# A minibinder against a bacterial DUF3887 domain-containing protein

Target sequence: MRIKGMIVIGFLLMSASVCQAQDQPPRAMAENFFRMLQAGKVSQAYDQLFVGSSIPQVKPQEAEMVKRQTESGLSLYGKILGFELVREEKFGTSVVRLVYVLKSEKNPTVWELYFYKPKANWFLARFFFNDQFQLLEAKQ

Starting binder: MTEEEAKEAVRRQIPKFRDPDYRIEVEPAPDDAYYAFIFDKDGEFKIYFYVSKDGQLGLTASLDD

This is the structural model for those sequences.
Amino acid sequence: MRIKGMIVIGFLLMSASVCQAQDQPPRAMAENFFRMLQAGKVSQAYDQLFVGSSIPQVKPQEAEMVKRQTESGLSLYGKILGFELVREEKFGTSVVRLVYVLKSEKNPTVWELYFYKPKANWFLARFFFNDQFQLLEAKQ
Amino acid sequence: MTEEEAKEAVRRQIPKFRDPDYRIEVEPAPDDAYYAFIFDKDGEFKIYFYVSKDGQLGLTASLDD
């Protein structure tokens, strides 16, 4: 009896998670962020939202404060039930403003995100949220 | 509004922060308002609020480069 040679199948480890958000349109990036907040993954949600942004390098302490503010502040309003796009504004081809309502059990929060595309990829340029409704109104 | 009035606005409206183990520090904000920062007994930052001149609390945050 002859035993044939054994074929070794190599296992390739891939770090696909590192690059997932870079080519997505702004709505997909924002909604992934809110889904991760709803899943309780606040720090990871911000890490993905910041991909391509200089914010965490330029303002590292403020970025950490925003993560803690989100964890503590949203817990005051109970479980996140969902989110809704309220407004999308396009400024030429390189800037998009998104306004979302994040729906929690006790109170909504309103989120404003600006995305910028200087070249091929979108990244977060500005972000703001509060529990007020002024952001739902059109800018004058 | 005074600094002490801003701290009392937080305590009055969020009973959790009446516990003396929490420390409230305030900073001036535009329009005679304040930012109120809450720290726990270990000195760790917990949350901050905008406190309007009328004593209304707002949850807020912003970030830009």
């Amino acid at each position: 009896m002859r035993i044939k040679g054994m074929i070794v199948i190599g296992f390739l480890l891939m770090s696909a998670s590192v690059c997932q958000a870079q080519d997505q349109p702004p709505r997909a990036m924002a909604e992934n962020f809110f889904r991760m907040l709803q899943a309780g993954k606040v720090s990871q949600a911000y890490d993905q939202l910041f991909v391509g942004s200089s914010i965490p390098q330029v303002k590292p302490q403020e970025a950490e404060m925003v993560k803690r503010q989100t964890e503590s502040g949203l817990s005051l309003y109970g479980k996140i039930l969902g989110f809704e796009l309220v407004r999308e504004e396009k400024f030429g081809t390189s800037v998009v403003r998104l306004v979302y309502v994040l729906k929690s059990e006790k109170n909504p929060t309103v989120w404003e995100l600006y995305f910028y595309k200087p070249k091929a990829n979108w990244f977060l340029a500005r972000f703001f949220f509060n529990d007020q409704f002024q952001l739902l109104e059109a800018k004058q | 509004m005074t600094e002490e009035e801003a701290k009392e606005a937080v305590r009055r409206q969020i009973p959790k922060f009446r516990d003396p183990d929490y420390r409230i520090e305030v900073e001036p904000a535009p329009d005679d308002a304040y930012y109120a920062f809450i720290f726990d007994k270990d000195g760790e930052f917990k949350i901050y609020f905008y406190v309007s001149k009328d004593g209304q609390l707002g949850l807020t945050a912003s970030l830009d480069d």

All structures and binding effects described here came from computation, not experiment.

## The binder's loop and the target's strand

The first variant carried T60P. Binder T60, in a loop, lay against target N130 and hydrogen-bonded to target Q69 and the backbone of F129. When the mutation was introduced, predicted binding was greatly weakened, and the starting design remained the reference. No reliable complex emerged. Proline lacks threonine's hydroxyl and restricts the backbone, which this loop, with its starting neighbors, may not have tolerated.

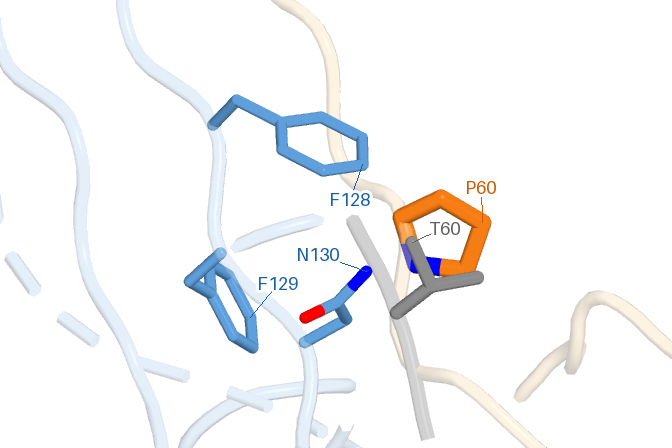
T60P near target F128, F129 and N130, with the old side chain gray, the new one orange and target residues blue. Each close-up shows one of several predicted models, with close polar atoms joined by dashes; the description keeps to bonds found in a majority of the models.

G58A added a methyl group to the binder's fourth strand, where glycine only grazed target D131 and Q132. In silico, affinity improved, and this variant became the reference. The alanine rested against target Q132, so it probably helped by filling a little space at the interface.

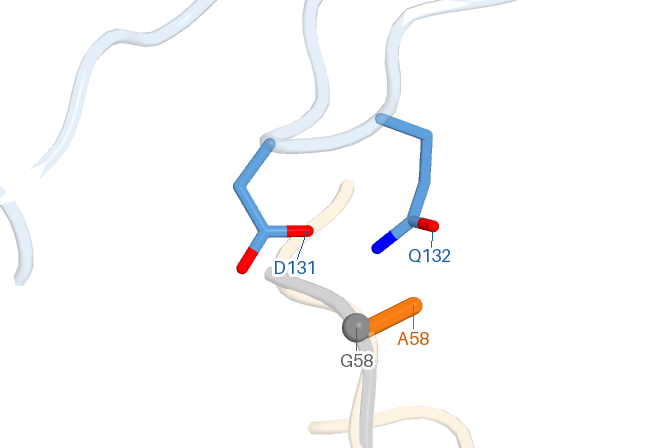
G58A with target D131 and Q132.

## The binder's third strand and the target's helix

F45I, I47F and F49Y came together. Binder F45, in the loop before the third strand, lay on target M65 and R68; within the strand, I47 met target S72 and F49 met L76. The computed effect on binding was strongly unfavorable, and the variant was dropped. It could not be placed reliably on the target. Reshaping these hydrophobic side chains may have spoiled the fit to the helix, though none could be blamed individually.

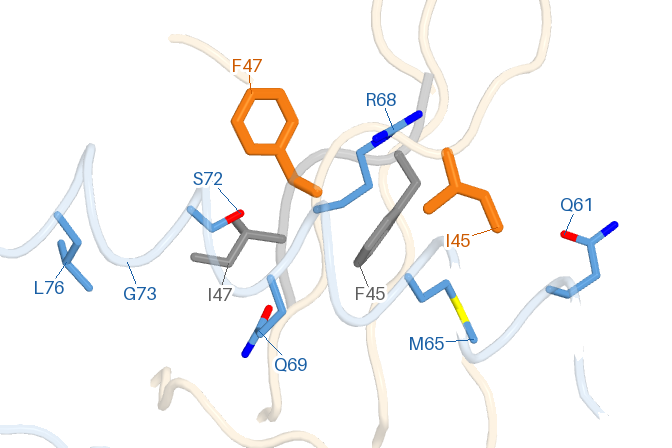
I47F and F45I with target M65, R68, Q69, S72, G73 and L76.

F49H changed only the binder ring that rested on target L76. With histidine there, modelled binding was much weaker, and F49 stayed. There was no dependable bound structure to inspect, but a smaller, polar ring is plausibly a poor partner for leucine.

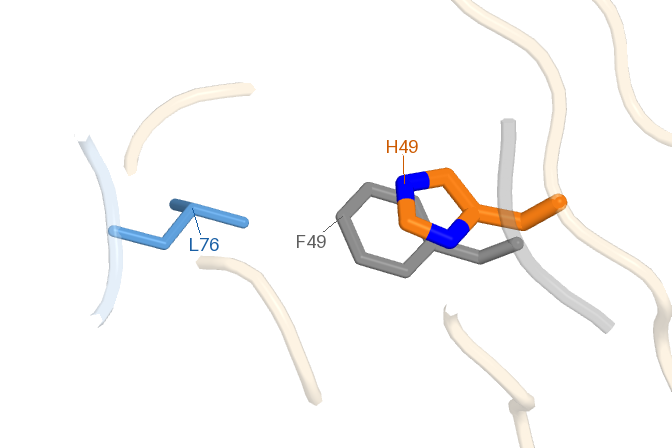
F49H beside target L76.

## The margins of the interface

K16Q altered a binder loop residue that had no persistent contact with the target. Predicted affinity rose, making this the new reference. The glutamine brushed target L76, and binder F45 gained a backbone hydrogen bond to target R68. Removing a charge near the leucine may have helped, but such a light contact explains little.

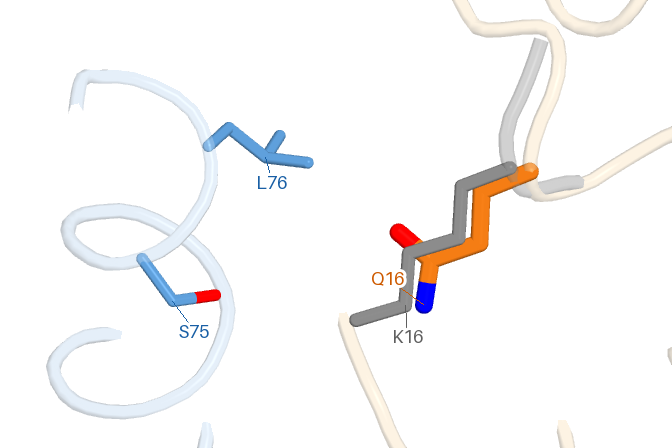
K16Q near target S75 and L76.

D65N neutralized the binder's C-terminal side chain. The aspartate lay against target I55 and A125, pairing backbone to backbone with the latter. The calculated effect was favorable, and the mutation was carried forward. Asparagine kept the pairing and hydrogen-bonded to target S54. A neutral amide probably costs less to strip of water than a carboxylate does beside these nonpolar residues.

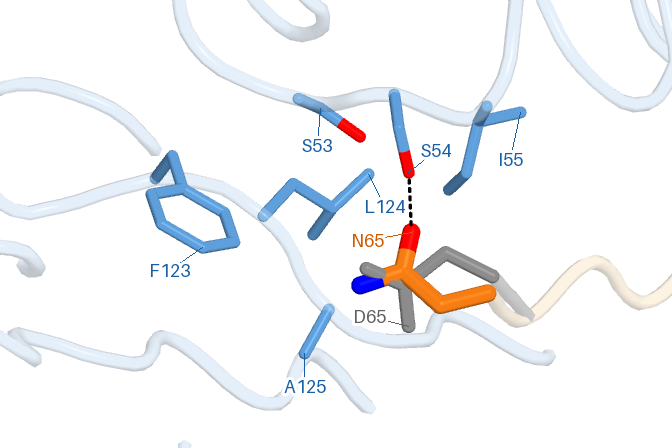
D65N with target S54, I55 and A125.

## The L76 patch and the flanking loops

F49M replaced the binder's phenyl ring on target L76 with a flexible hydrophobic chain. Predicted binding weakened, so the reference stood. Methionine made no lasting contact with the target. Taken with the histidine result, this suggested that the site needed both the shape and the nonpolar character of phenylalanine.

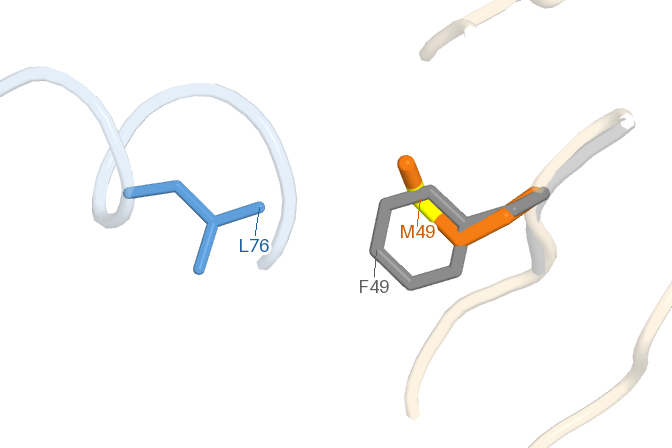
F49M beside target L76.

Another variant combined Q16K, T60Q and A61G. Binder Q16 grazed target L76, T60 hydrogen-bonded to target Q69 and F129, and A61 both leaned on F129 and paired with its backbone. In silico, affinity declined, and none of the mutations was kept. The lysine lost touch with L76. Binder Q60 retained the Q69 bond and lay on target F128 and N130 but lost the F129 bond, while G61 kept only its backbone pairing. Undoing K16Q probably contributed, although the effects could not be separated.

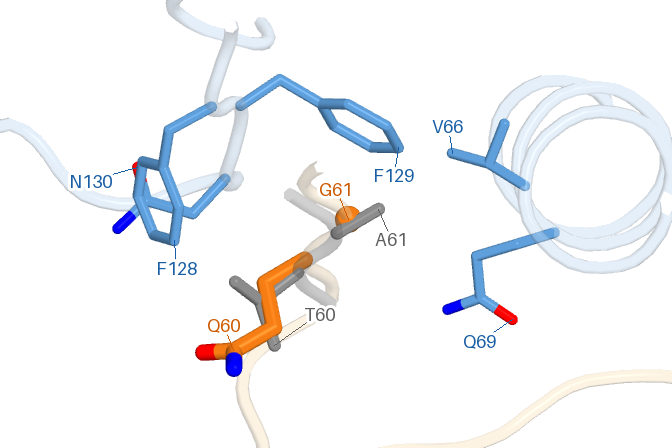
T60Q and A61G with target V66, Q69, F128, F129 and N130.

F45W, K46A and D64E were tried together. Binder F45 covered target M65 and R68, and the backbone of K46 bonded to target S72. Binder D64 touched target R126 and held K59 through a salt bridge and a backbone hydrogen bond. The modelled effect was strongly unfavorable, leaving the reference unchanged. Yet tryptophan added contact with target Q69, alanine kept the S72 bond, and glutamate moved the salt bridge to R126. These contacts did not account for so large a loss.

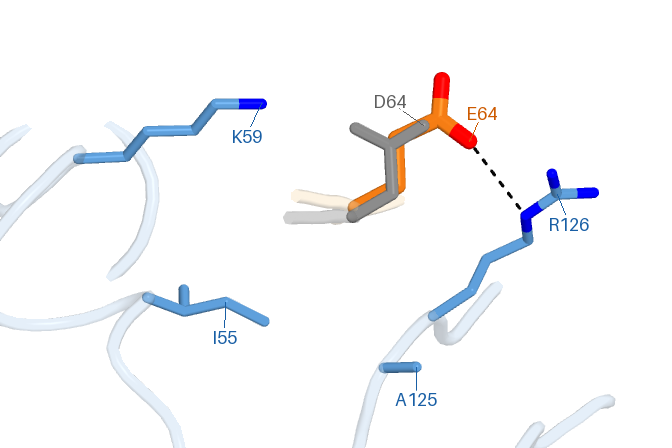
D64E with target I55, K59, A125 and R126.

## The loop along F127 to F129

S62G removed the binder side chain lying on target F128. Predicted binding was essentially unchanged, and the mutation was not adopted. Glycine only skimmed target F127 and F128, while binder A61 gained contact with target Q69 and binder L63 lost target F50. The serine apparently contributed little overall.

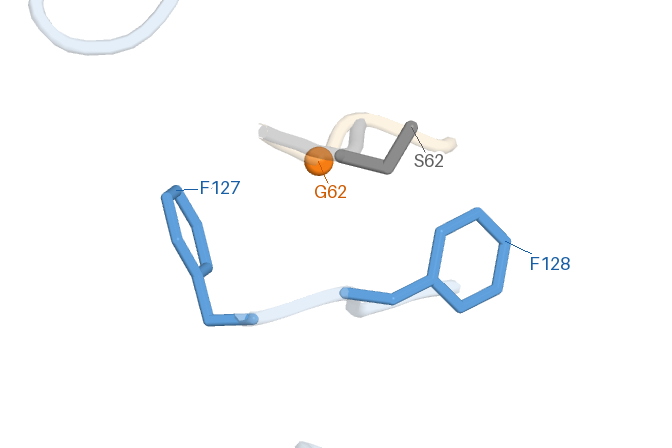
S62G with target F127 and F128.

T60P, A61G and S62G then rewrote that stretch at once. Binder T60 had bonded to target Q69 and F129, A61 had touched and paired with F129, and S62 had rested on F128. Computed affinity improved, and all three mutations entered the reference. Proline kept the backbone bond to Q69, G61 still paired with F129, and G62 lightly touched target V66 and F127 through F129. Binder L59 lost contact with target F129, as did binder L63 with target F50.

Since T60P alone had fared so badly in the starting design, context evidently mattered. Glycine can adopt backbone angles that other residues cannot, and may have let the loop accommodate proline while keeping its pairing with the target strand.

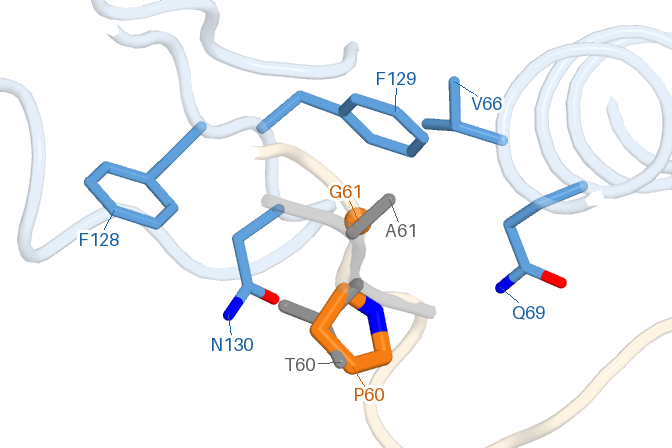
A61G and T60P with target V66, Q69, F128, F129 and N130.

## Side chains facing the helices

I47V, F49S and L59I formed the next variant. Binder I47 touched target S72 and L76, F49 also met L76, and L59 lay against target G73, Y77 and D131, with backbone bonds to D131. The predicted effect was severely unfavorable, and the set was discarded. No trustworthy complex was obtained. Losing F49 was a likely cause, given the single substitutions there, but the shorter valine or the branching of isoleucine could also have contributed.

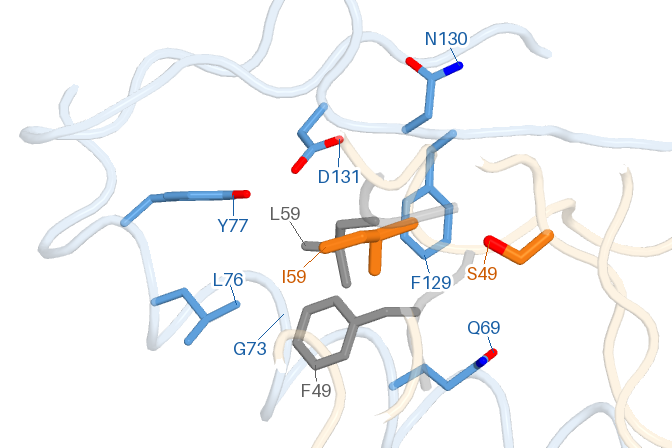
L59I and F49S with target G73, L76, Y77, F129 and D131.

K46V changed a residue in the binder's third strand that reached target S72 through its backbone. Modelled binding stayed about the same, and the reference was retained. Valine made the same hydrogen bond, as expected for a contact that does not use the side chain.

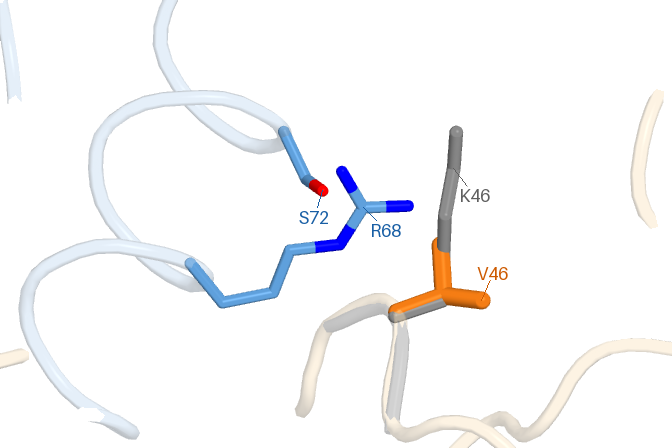
K46V with target R68 and S72.

K46V was then joined by G55S and L63I. Binder K46 bonded to target S72, and G55, in the fourth strand, had no regular target contact. Binder L63 nestled among target I55, E62, A63, V66 and F127, pairing with the F127 backbone. Predicted affinity was on par with the reference, which stayed in place. Valine and isoleucine reproduced the old contacts, and serine added none. Binder D64 switched its salt bridge from target K59 to R126 and leaned on F128, while binder N65 touched target I55, apparently for no net gain.

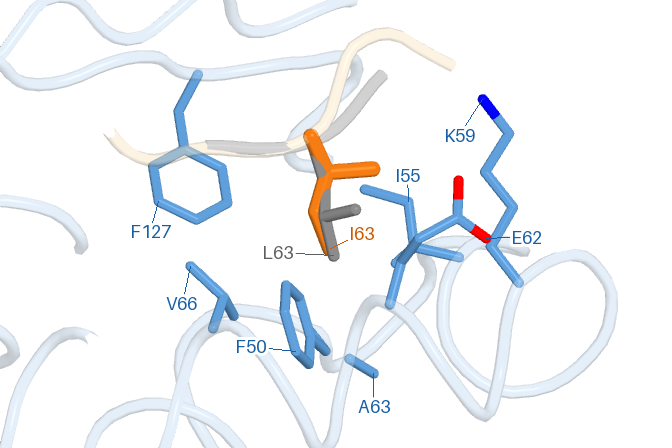
L63I, from the variant with K46V and G55S, among target I55, E62, A63, V66 and F127.

A related variant combined K46V, A58E and L63I. Binder A58 rested on target Q132, while K46 and L63 had the contacts just described. The computed effect was favorable, and this became the reference. Binder V46 and I63 preserved their predecessors' contacts, E58 still lay on Q132, and D64 again turned to target R126 and F128. The comparison with the previous variant pointed toward A58E, whose longer polar side chain may suit the target's glutamine. It was never tested alone, however, and showed no new bond.

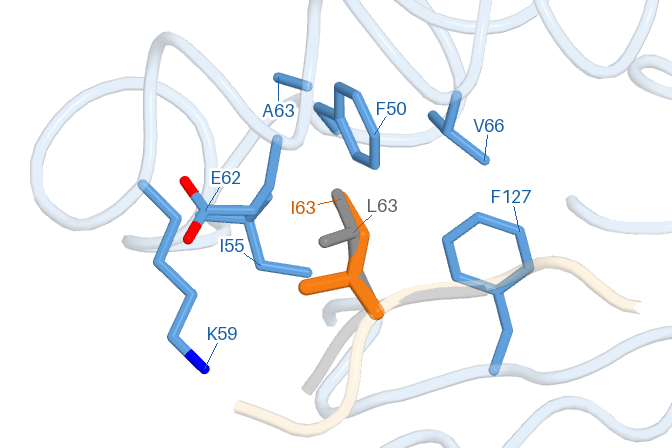
L63I, from the variant with K46V and A58E, among target I55, E62, A63, V66 and F127.

Q16F, Y48R and F49H were introduced together. Binder Q16 brushed target L76 and F49 rested on it, while Y48 lay on target M65 and Q69, with a backbone bond to Q69. Predicted binding was greatly weakened, and the mutations were rejected. The binding geometry was left uncertain. F49H had been very damaging alone and may have sufficed here, so little could be concluded about the other two.

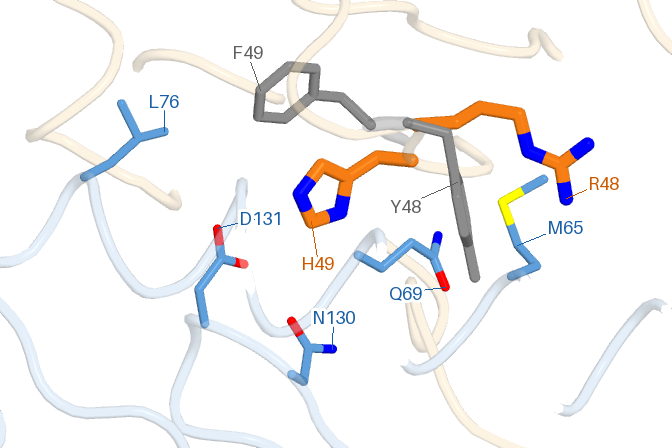
Y48R and F49H with target M65, Q69, L76, N130 and D131.

## Between the target's helix and strand

G61M put a long side chain where the binder had only paired with the backbone of target F129. In silico, affinity fell sharply, and glycine stayed. Methionine kept the pairing and reached target M65, V66, Q69 and F129, but binder I63 lost target A63. The added contacts may have come at the price of crowding or loop strain.

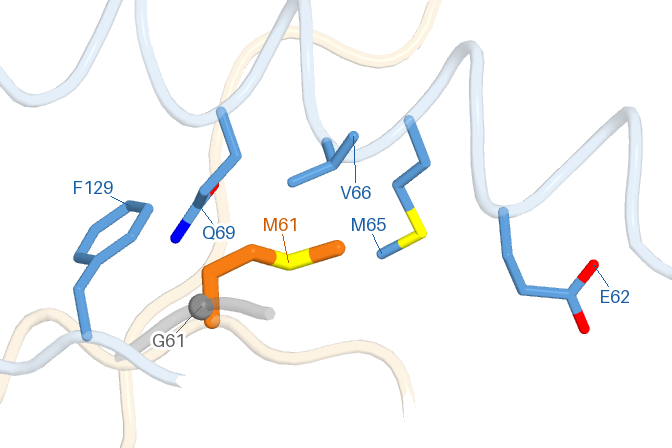
G61M with target E62, M65, V66, Q69 and F129.

G61A put just a methyl group on the same binder residue opposite target F129. The modelled effect was strongly unfavorable, and the reference again stood. Alanine kept the pairing and touched target Q69 and F129, and binder E58 and L59 gained hydrogen bonds to target N130. However, L59 lost its backbone pairing with target D131, binder I63 lost target V66, and binder I14 lost target L76. Alanine had been tolerated here beside T60 and S62, so the need for glycine probably belonged to the proline-containing loop.

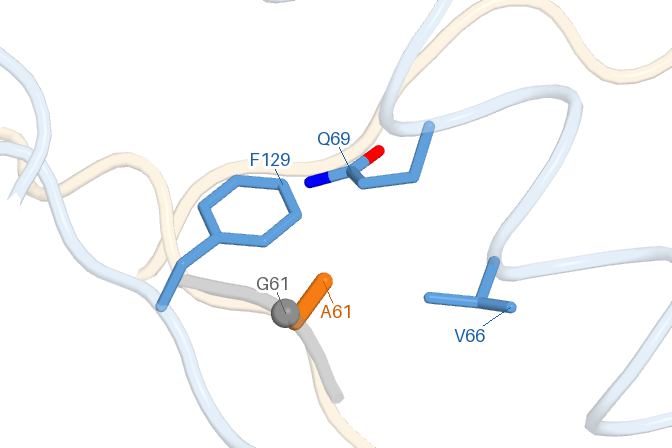
G61A with target V66, Q69 and F129.

I47V and Y48T were combined with I63L. Binder I47 lay on target S72, Y48 on target M65 and Q69, and I63 in the pocket around target I55, V66 and F127. Predicted binding weakened, and the variant was set aside. Valine only skimmed the helix, threonine kept just the backbone bond to Q69, and binder F37 lost target M65, although binder E58 gained a bond to target N130. Leucine matched isoleucine's contacts, so the smaller side chains at 47 and 48 were the likelier cause.

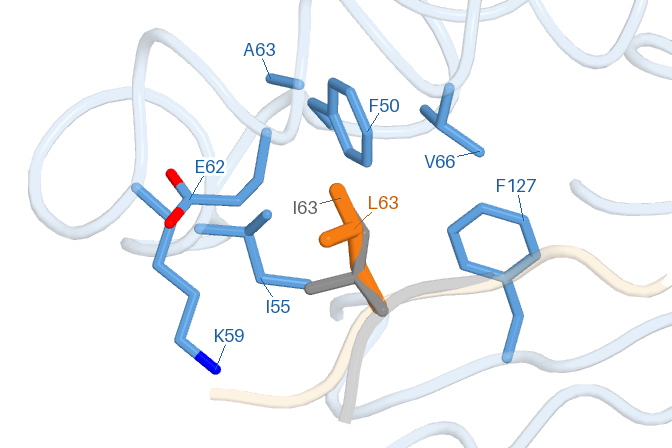
I63L with target I55, E62, A63, V66 and F127.

## What the predictions favor

The best design was the variant that added K46V, A58E and L63I. Relative to the start it carried K16Q, K46V, G58E, T60P, A61G, S62G, L63I and D65N, and its predicted binding was far better, with a confidently modelled interface.

Final binder: MTEEEAKEAVRRQIPQFRDPDYRIEVEPAPDDAYYAFIFDKDGEFVIYFYVSKDGQLELPGGIDN

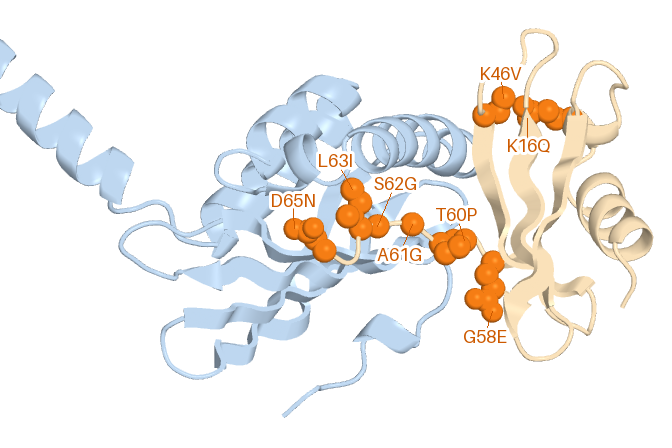
The final complex, with the target pale blue, the binder pale orange and side chains that differ from the start shown as orange spheres.

Against the target's helix, the predictions favor substantial hydrophobic and aromatic side chains: binder F37, F45 and Y48 over target M65, I47 on S72, L59 against G73 and Y77, and F49 on L76. The evidence is clearest for F49, as the others were changed only in groups or not at all. Position 46 works through its backbone and accepts lysine or valine.

Along the target's strand, they favor backbone pairing from binder 59, 61 and 63 to target D131, F129 and F127, with proline followed by two glycines at 60 to 62. Binder 63 suits leucine or isoleucine, and D64 offers an acid to target K59 or R126. At the margins, they prefer a side chain at binder 58 that reaches target Q132, and neutral amides at 16 and 65.

The changes to avoid, by these predictions, are replacing F49, shrinking I47 and Y48 together, introducing P60 without its glycine neighbors, and putting a side chain at 61 once that proline is in place.